Designing a minibinder against Bacillus subtilis YkoJ

The target is YkoJ, an uncharacterized protein from Bacillus subtilis, and the sequence used here may cover just one domain. The site lies mostly on beta strands and is rich in aspartate and glutamate, with a few hydrophobic and basic side chains among them. All structures and binding effects described here are computed predictions, not experimental measurements.

Target sequence: TENNENRQASSKTDALTEQEAEAIAKTVVDGTVEDIDRDLYNGKEVYEVEIEKEGEDYDVYVDIHTKQALNDPLKEKAEQVAITKEEAEEIALKQTGGTVTESKLDEDDGAYIYEMEIQTKQGTETEFEISAKDGRIIKQEIDD

Starting binder: LRKILKKIAKIILKIIKKILKKIYKRIVARIRKRNGLNQELVFKLKKIIKNILKKIYQFFKNRLKKIVKIILKIYKKLKQ

This is the structural model for those sequences.
């Protein structure tokens, strides 16, 4: 009868520990665990593991019962970031020429944007915001 | 000056994030005390609060970016 469901009994029926959840989450995002909490994700009991990597925070949801990560935030980010940093720099340089003096990927309201500063050959500084998804120039502002 | 201002802005945002996380945990603790037998309601309310706090954080992030730009613009005018 239903008692046969408990044949998964031993270590798999014991709830996943926080240490185990952190280890599993680190296989998905290799960074520093900053926090862990119990949560419900898509109807499933999970540990929500917050990991900091390269100045960004990622949430990895680890199913307490299956012991599997349910999301991959780096893959999700990569799907929204189709343009490389180098490609975005090329797009900006085509507009003004010059030298890229600062370049970083940032998130604003769920969208990823390359923010960069170019010192042109004319000696001006130009700030660009370029969509990481499609390379569209969102902002081009000459610093006067 | 730009690198210094952006570093300060990152520190301020880290402090804001820590404060919002503390507020989140206090609210969640109250929700669990009042609704502890209804775990589905607790998780639903947690999600709502988390989304609200994320929007608040983004608001501060955007305001801080604008403040940095204004300071840099003023600084460049004063150097002329």
């Amino acid at each position: 009868t239903e008692n046969n469901e408990n044949r998964q009994a031993s270590s798999k029926t014991d709830a996943l520990t926080e240490q185990e959840a952190e280890a599993i989450a680190k296989t998905v995002v290799d960074g520093t665990v900053e926090d862990i909490d119990r949560d419900l994700y898509n109807g499933k009991e999970v540990y929500e593991v917050e990991i900091e990597k390269e100045g960004e925070d990622y949430d990895v949801y680890v199913d307490i019962h299956t012991k599997q990560a349910l999301n991959d935030p780096l893959k999700e980010k990569a799907e929204q970031v189709a343009i490389t940093k180098e490609e975005a720099e090329e797009i900006a340089l085509k507009q003004t020429g010059g030298t890229v003096t600062e370049s970083k990927l940032d998130e604003d309201d769920g969208a990823y944007i390359y923010e960069m500063e170019i010192q042109t050959k004319q000696g001006t500084e130009t700030e660009f915001e370029i969509s990481a998804k499609d390379g569209r120039i969102i902002k081009q502002e000459i610093d006067d | 000056l730009r690198k210094i201002l952006k570093k300060i802005a990152k520190i301020i945002l880290k402090i804001i994030k820590k404060i919002l996380k503390k507020i989140y945990k206090r609210i969640v603790a109250r929700i669990r005390k009042r609704n502890g037998l209804n775990q589905e309601l607790v998780f639903k309310l947690k999600k709502i609060i988390k989304n609200i706090l994320k929007k608040i954080y983004q608001f501060f992030k955007n305001r801080l970016k604008k403040i940095v730009k204004i300071i840099l613009k003023i600084y460049k005018k004063l150097k002329q």

The binder has 80 residues and two lysine-rich helices. In the starting model, both helices form salt bridges to YkoJ, and binder F43 rests against target D39 and L40. A script chooses the mutations, all in the binder. Each design is made from and compared with the parent sequence, meaning the best one so far.

1. What does K21R/R34I/N51K/I70T do? Result: The design is predicted to bind worse and is dropped. In the parent sequence, K21 on helix 1 pairs with target E50, while the other mutated positions have no stable contact. Arginine preserves the charge, but the new binder cannot be placed reliably, so contacts do not explain the decline.

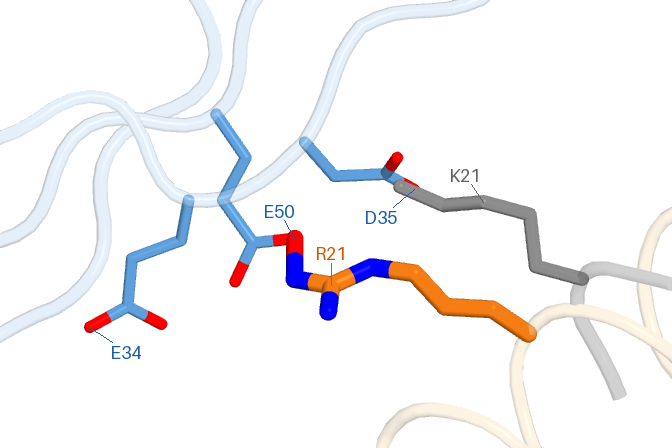
K21R beside target E34, D35 and E50, with the old side chain in gray, the new one in orange and target residues in blue. Dashes in these pictures mark polar contacts in a single prediction; the text counts only contacts that most of the models share.

2. How does R2V/K21H/K61R/K73D fare? Result: The calculation disfavors it, and the parent sequence stays. Before mutation, R2 bridges to target E117 and D143, K21 to target E50, and K61 to target D106. The new pose is uncertain, but valine, mostly neutral histidine and aspartate all reduce positive charge, plausibly weakening attraction to an acidic surface.

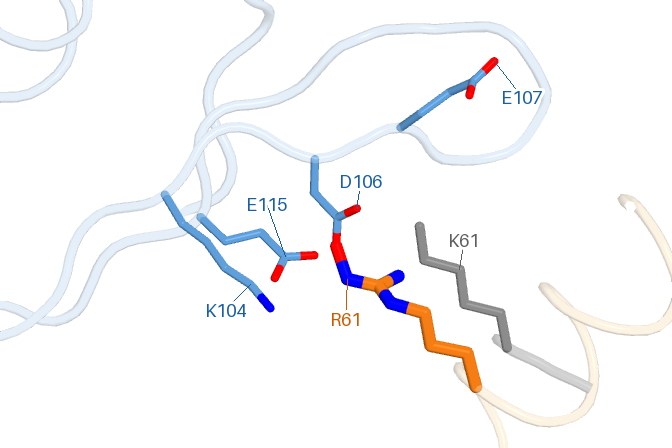
K61R with target K104, D106, E107 and E115.

3. What happens with R2Y/K17L/K21H/F43T? Result: The predicted effect is negative, so nothing is kept. Helix 1 gives up basic residues that paired with target E117, D143, D57 and E50, and helix 2 loses the ring lying against target D39 and L40. Either loss could matter, and there is no dependable pose to inspect.

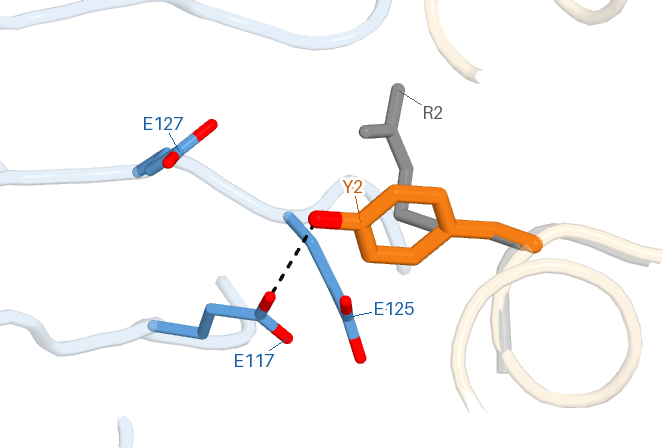
R2Y near target E117, E125 and E127, with the old binder overlaid on the new pose.

4. What about I15N/I31L/I49V/K61R? Result: The prediction is about the same, and the parent sequence stands. None of the isoleucines consistently touches YkoJ, and arginine retains the charge with which K61 meets target D106. That may explain the tolerance, although this binder's placement is also unresolved.

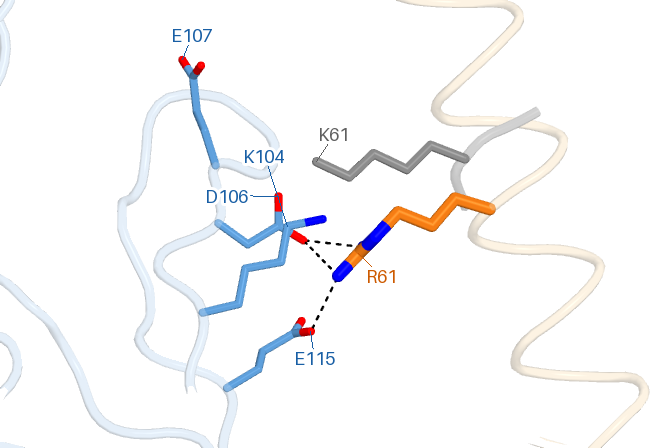
K61R among target K104, D106, E107 and E115.

5. What is the effect of K21H/K76N? Result: This pair is predicted to bind worse and is discarded. It replaces the lysines that pair with target E50 and lean on target D143, and yields no trustworthy pose. Every design with K21H so far has declined, which suggests that charge matters here, but the mutation never appears alone.

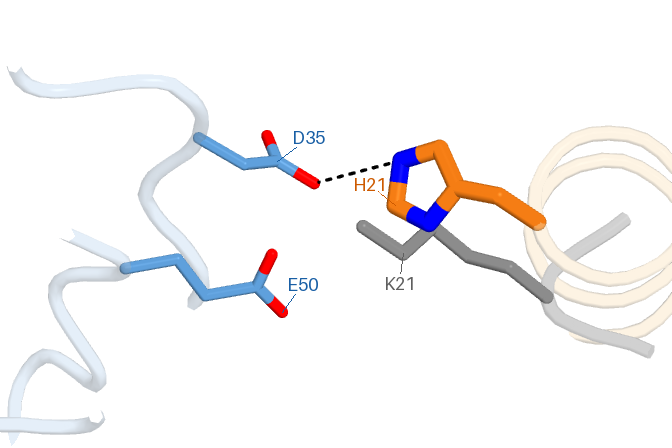
K21H next to target D35 and E50.

6. What does Q58N do alone? Result: The predicted effect is neutral, and Q58 stays. On helix 2, glutamine only grazes target E107, D108 and D109. The shorter asparagine does much the same, also brushing target G110. Exchanging these amides seems to matter little, despite some rearranged contacts elsewhere.

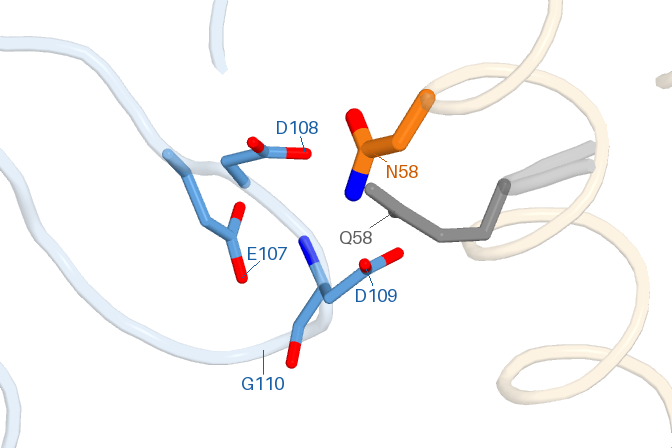
Q58N alongside target E107, D108, D109 and G110.

7. How does K21R/Q39R/K47Q/N51K compare? Result: The modelled interface improves, and this becomes the parent sequence. R21 keeps the salt bridge to target E50, adds one to target D57 and lies against target E34. Arginine's broad charged group is well suited to such clustered acids. Position 39, previously unengaged, now rests on target L40 and pairs with target E45. Q47 skims target E48 and Y61, while position 51 still has no regular partner. The arginines look like the main contributors, but neither is isolated, and K21R and N51K were also part of the disfavored design 1.

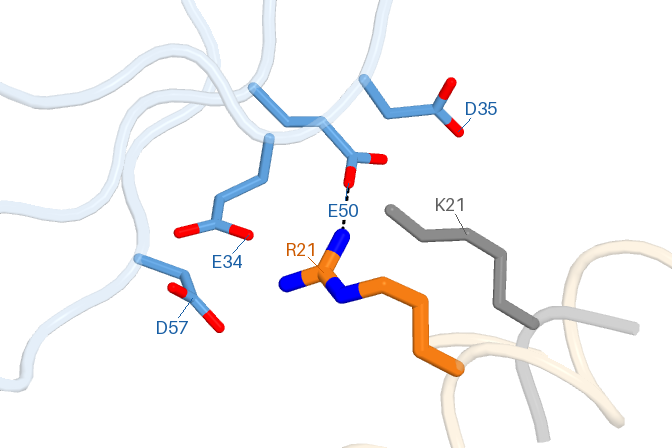
K21R with target E34, D35, E50 and D57.

8. What follows from Y24K? Result: The design is predicted to bind better, and K24 is carried forward. Tyrosine on helix 1 made only glancing contact with target D37 and E48, whereas lysine forms salt bridges with target D35 and E50. This lone mutation earns the credit, probably because it puts a flexible positive side chain within reach of neighboring acids.

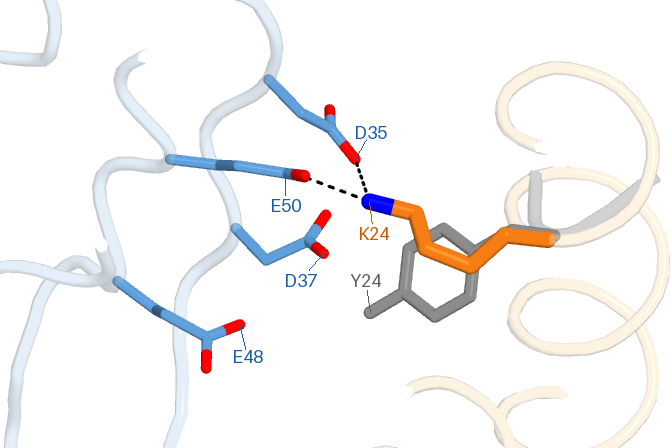
Y24K near target D35, D37, E48 and E50.

9. What happens with R21K/K46N? Result: The calculation strongly disfavors it, leaving the parent sequence in place. In that parent, R21 bridges to target E34, E50, E52 and D57, and K46 on helix 2 to target D37, D39 and E48. No reliable new pose emerges. Lysine probably covers the first cluster less fully, and short, neutral asparagine cannot form salt bridges with the second, but their shares of the loss are unknown.

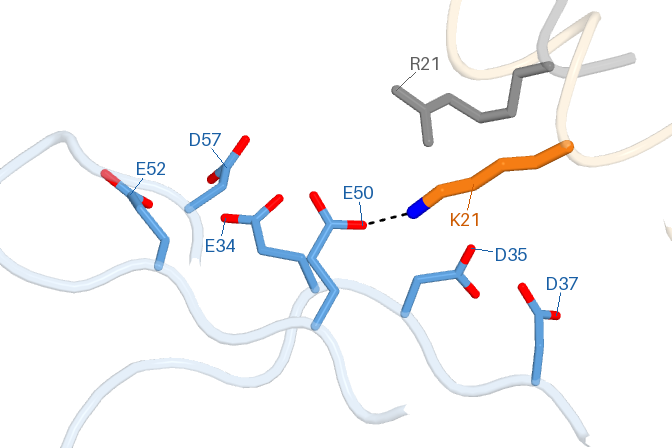
R21K amid target E34, D35, D37, E50, E52 and D57.

10. How does K6Y/K10R/K25H/K54N fare? Result: The predicted effect is probably negative, and the mutations are left behind. Y6 touches target E102 but loses lysine's salt bridge to it. N54 gives up the bridge to target E107 for faint contact with target D109. H25 adds a hydrogen bond to target D35, and position 10 remains unengaged. The lost charge pairs may outweigh the gains.

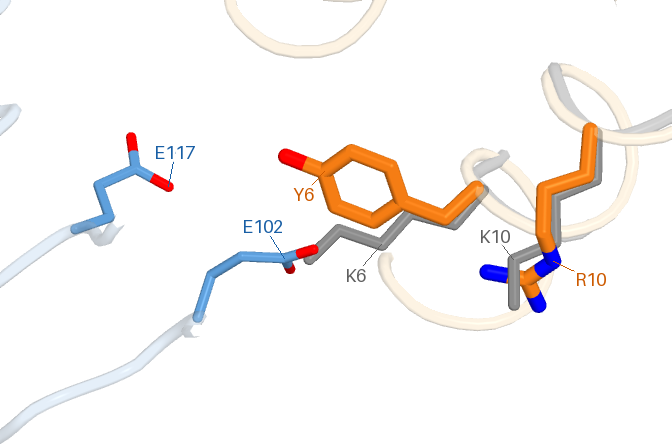
K6Y/K10R with target E102 and E117, the old binder superimposed on the new pose.

11. What does E40W/K61N change? Result: The calculation finds little difference, so the parent sequence is retained. Tryptophan, like the glutamate before it, hardly reaches target L40. N61 loses the salt bridge to target D106, remaining loosely near it and target K104. Shifts elsewhere, including binder K17 pairing with target E52, may compensate.

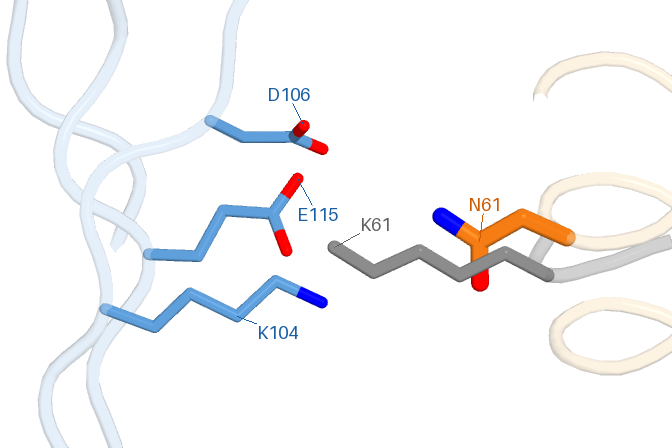
K61N beside target K104, D106 and E115.

12. What about Q47K/L72V? Result: The modelled interface probably deteriorates, and the pair is not adopted. Q47 hydrogen-bonds to target E48, whereas the restored lysine finds no lasting partner. V72 gains only marginal contact with target D143. The lost hydrogen bond is a possible cause, and added positive charge is apparently not enough in itself.

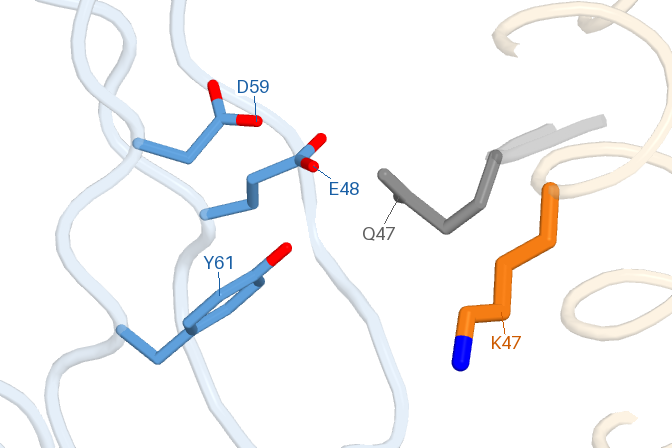
Q47K with target E48, D59 and Y61.

13. What comes of K6F/K25H/F43Y/K69R? Result: It is predicted to bind worse and is set aside. F6 trades a salt bridge for simple packing against target E102, and H25 hydrogen-bonds to target D35. Y43 sits on target D39 and L40, leaving the target Y41 and Y61 rings that F43 contacted. R69 adds a bridge to target E115. The pose also shifts, separating binder R21 from target D57 and binder K24 from target E50, so the cost may be spread across the interface.

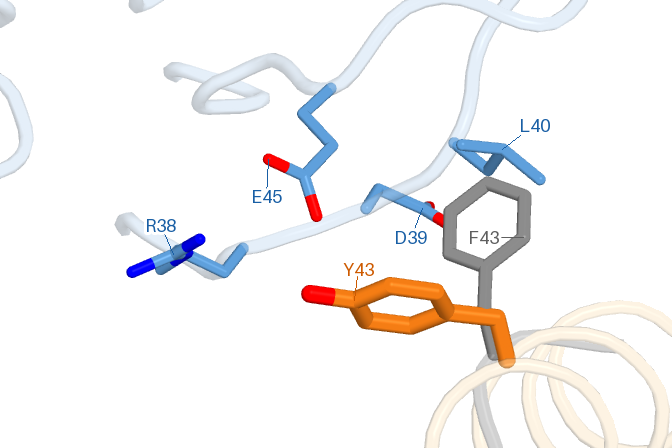
F43Y near target R38, D39, L40 and E45, with the old binder laid over the new pose.

14. How does K10E/R39M compare? Result: Predicted binding is essentially unchanged, and the parent sequence stays. Position 10 has no persistent contact in either form. M39 loses arginine's bridge to target E45, but escapes the like charge of target R38 and nestles against target D39 and L40. These effects may roughly cancel.

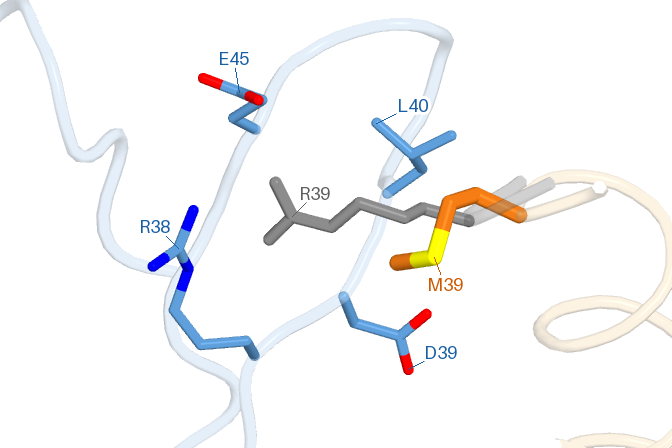
R39M beside target R38, D39, L40 and E45.

15. What is the effect of R34I/N62K? Result: The calculation favors it, making it the new parent sequence. On helix 2, N62 only brushed target D108, while the longer, charged lysine forms a salt bridge with it. Nearby, binder K65 switches from target E115 to E127. Loop position 34 has no stable contact before or after, so N62K is the likelier contributor, though it is not tested alone.

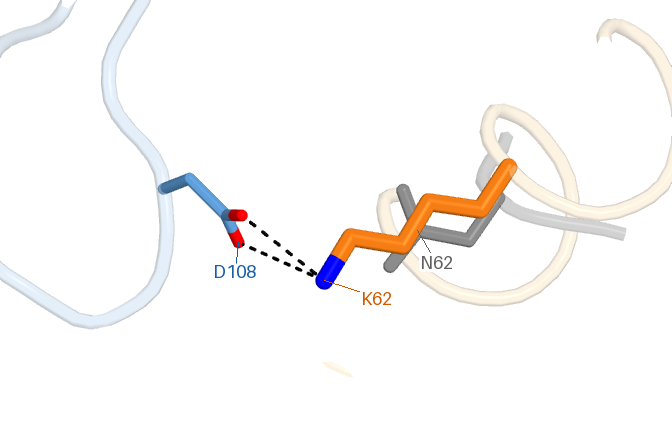
N62K next to target D108.

16. What does Q47N/K54F do? Result: The modelled interface deteriorates sharply, and neither mutation is kept. N47 loses the hydrogen bond to target E48, presumably because it is shorter than glutamine. F54 lies against target E107, putting a nonpolar ring where lysine supplied a countercharge. Binder R2 and R32 also lose bridges to target E117 and D39, respectively. Either mutation, or both, could be responsible.

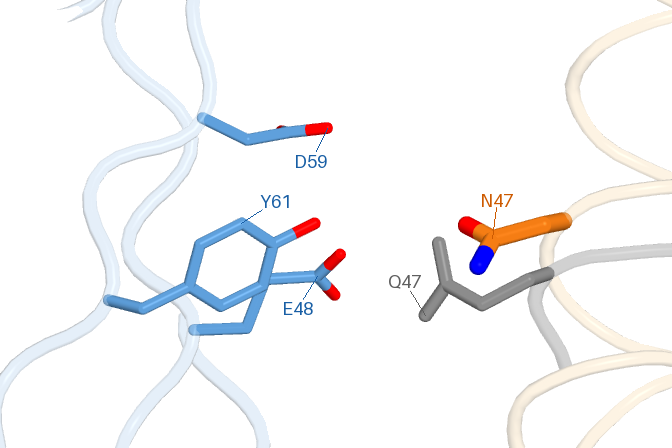
Q47N with target E48, D59 and Y61.

The best overall is design 15, which carries K21R/Y24K/R34I/Q39R/K47Q/N51K/N62K. It is predicted to bind far better than the start, with moderate confidence in the modelled interface.

Final binder: LRKILKKIAKIILKIIKKILRKIKKRIVARIRKINGLNRELVFKLKQIIKKILKKIYQFFKKRLKKIVKIILKIYKKLKQ

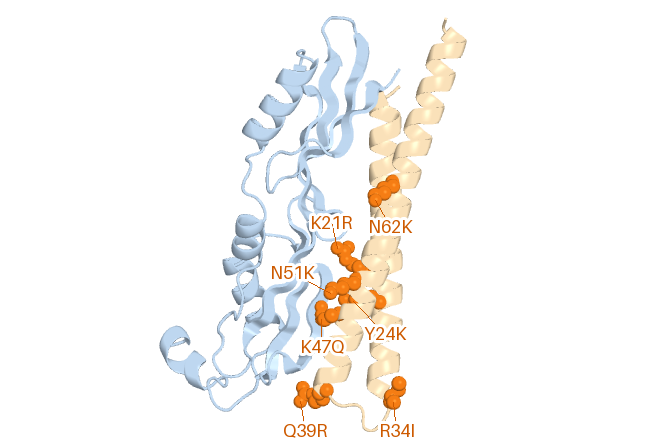
The final complex, with the target in pale blue, the binder in pale orange and side chains that differ from the start as orange spheres.

For this target, the predictions favor long, positively charged side chains placed where they reach acids. On helix 1, that means R21 at target E34 and D57, and K24 at target D35 and E50, the only gain traced to a single mutation. On helix 2, it means K46 at target D37, D39 and E48, K54 at target E107, and K62 at target D108. Binder R2, K6, K25, R32, K50, K65 and K69 extend this network.

The favored design also has uncharged contacts: Q47 hydrogen-bonds to target E48, and F43 rests on target Y41 and Y61. Binder positions 10, 39, 40, 58 and 61 appear more forgiving in the combinations tried.

The predictions argue against replacing the basic residues at binder positions 2, 6, 21, 25, 46 and 54 with neutral ones, and against the substitutions tried for F43 and Q47, although all these warnings come from combined mutations. Where a positive charge sits appears to matter more than simply adding one.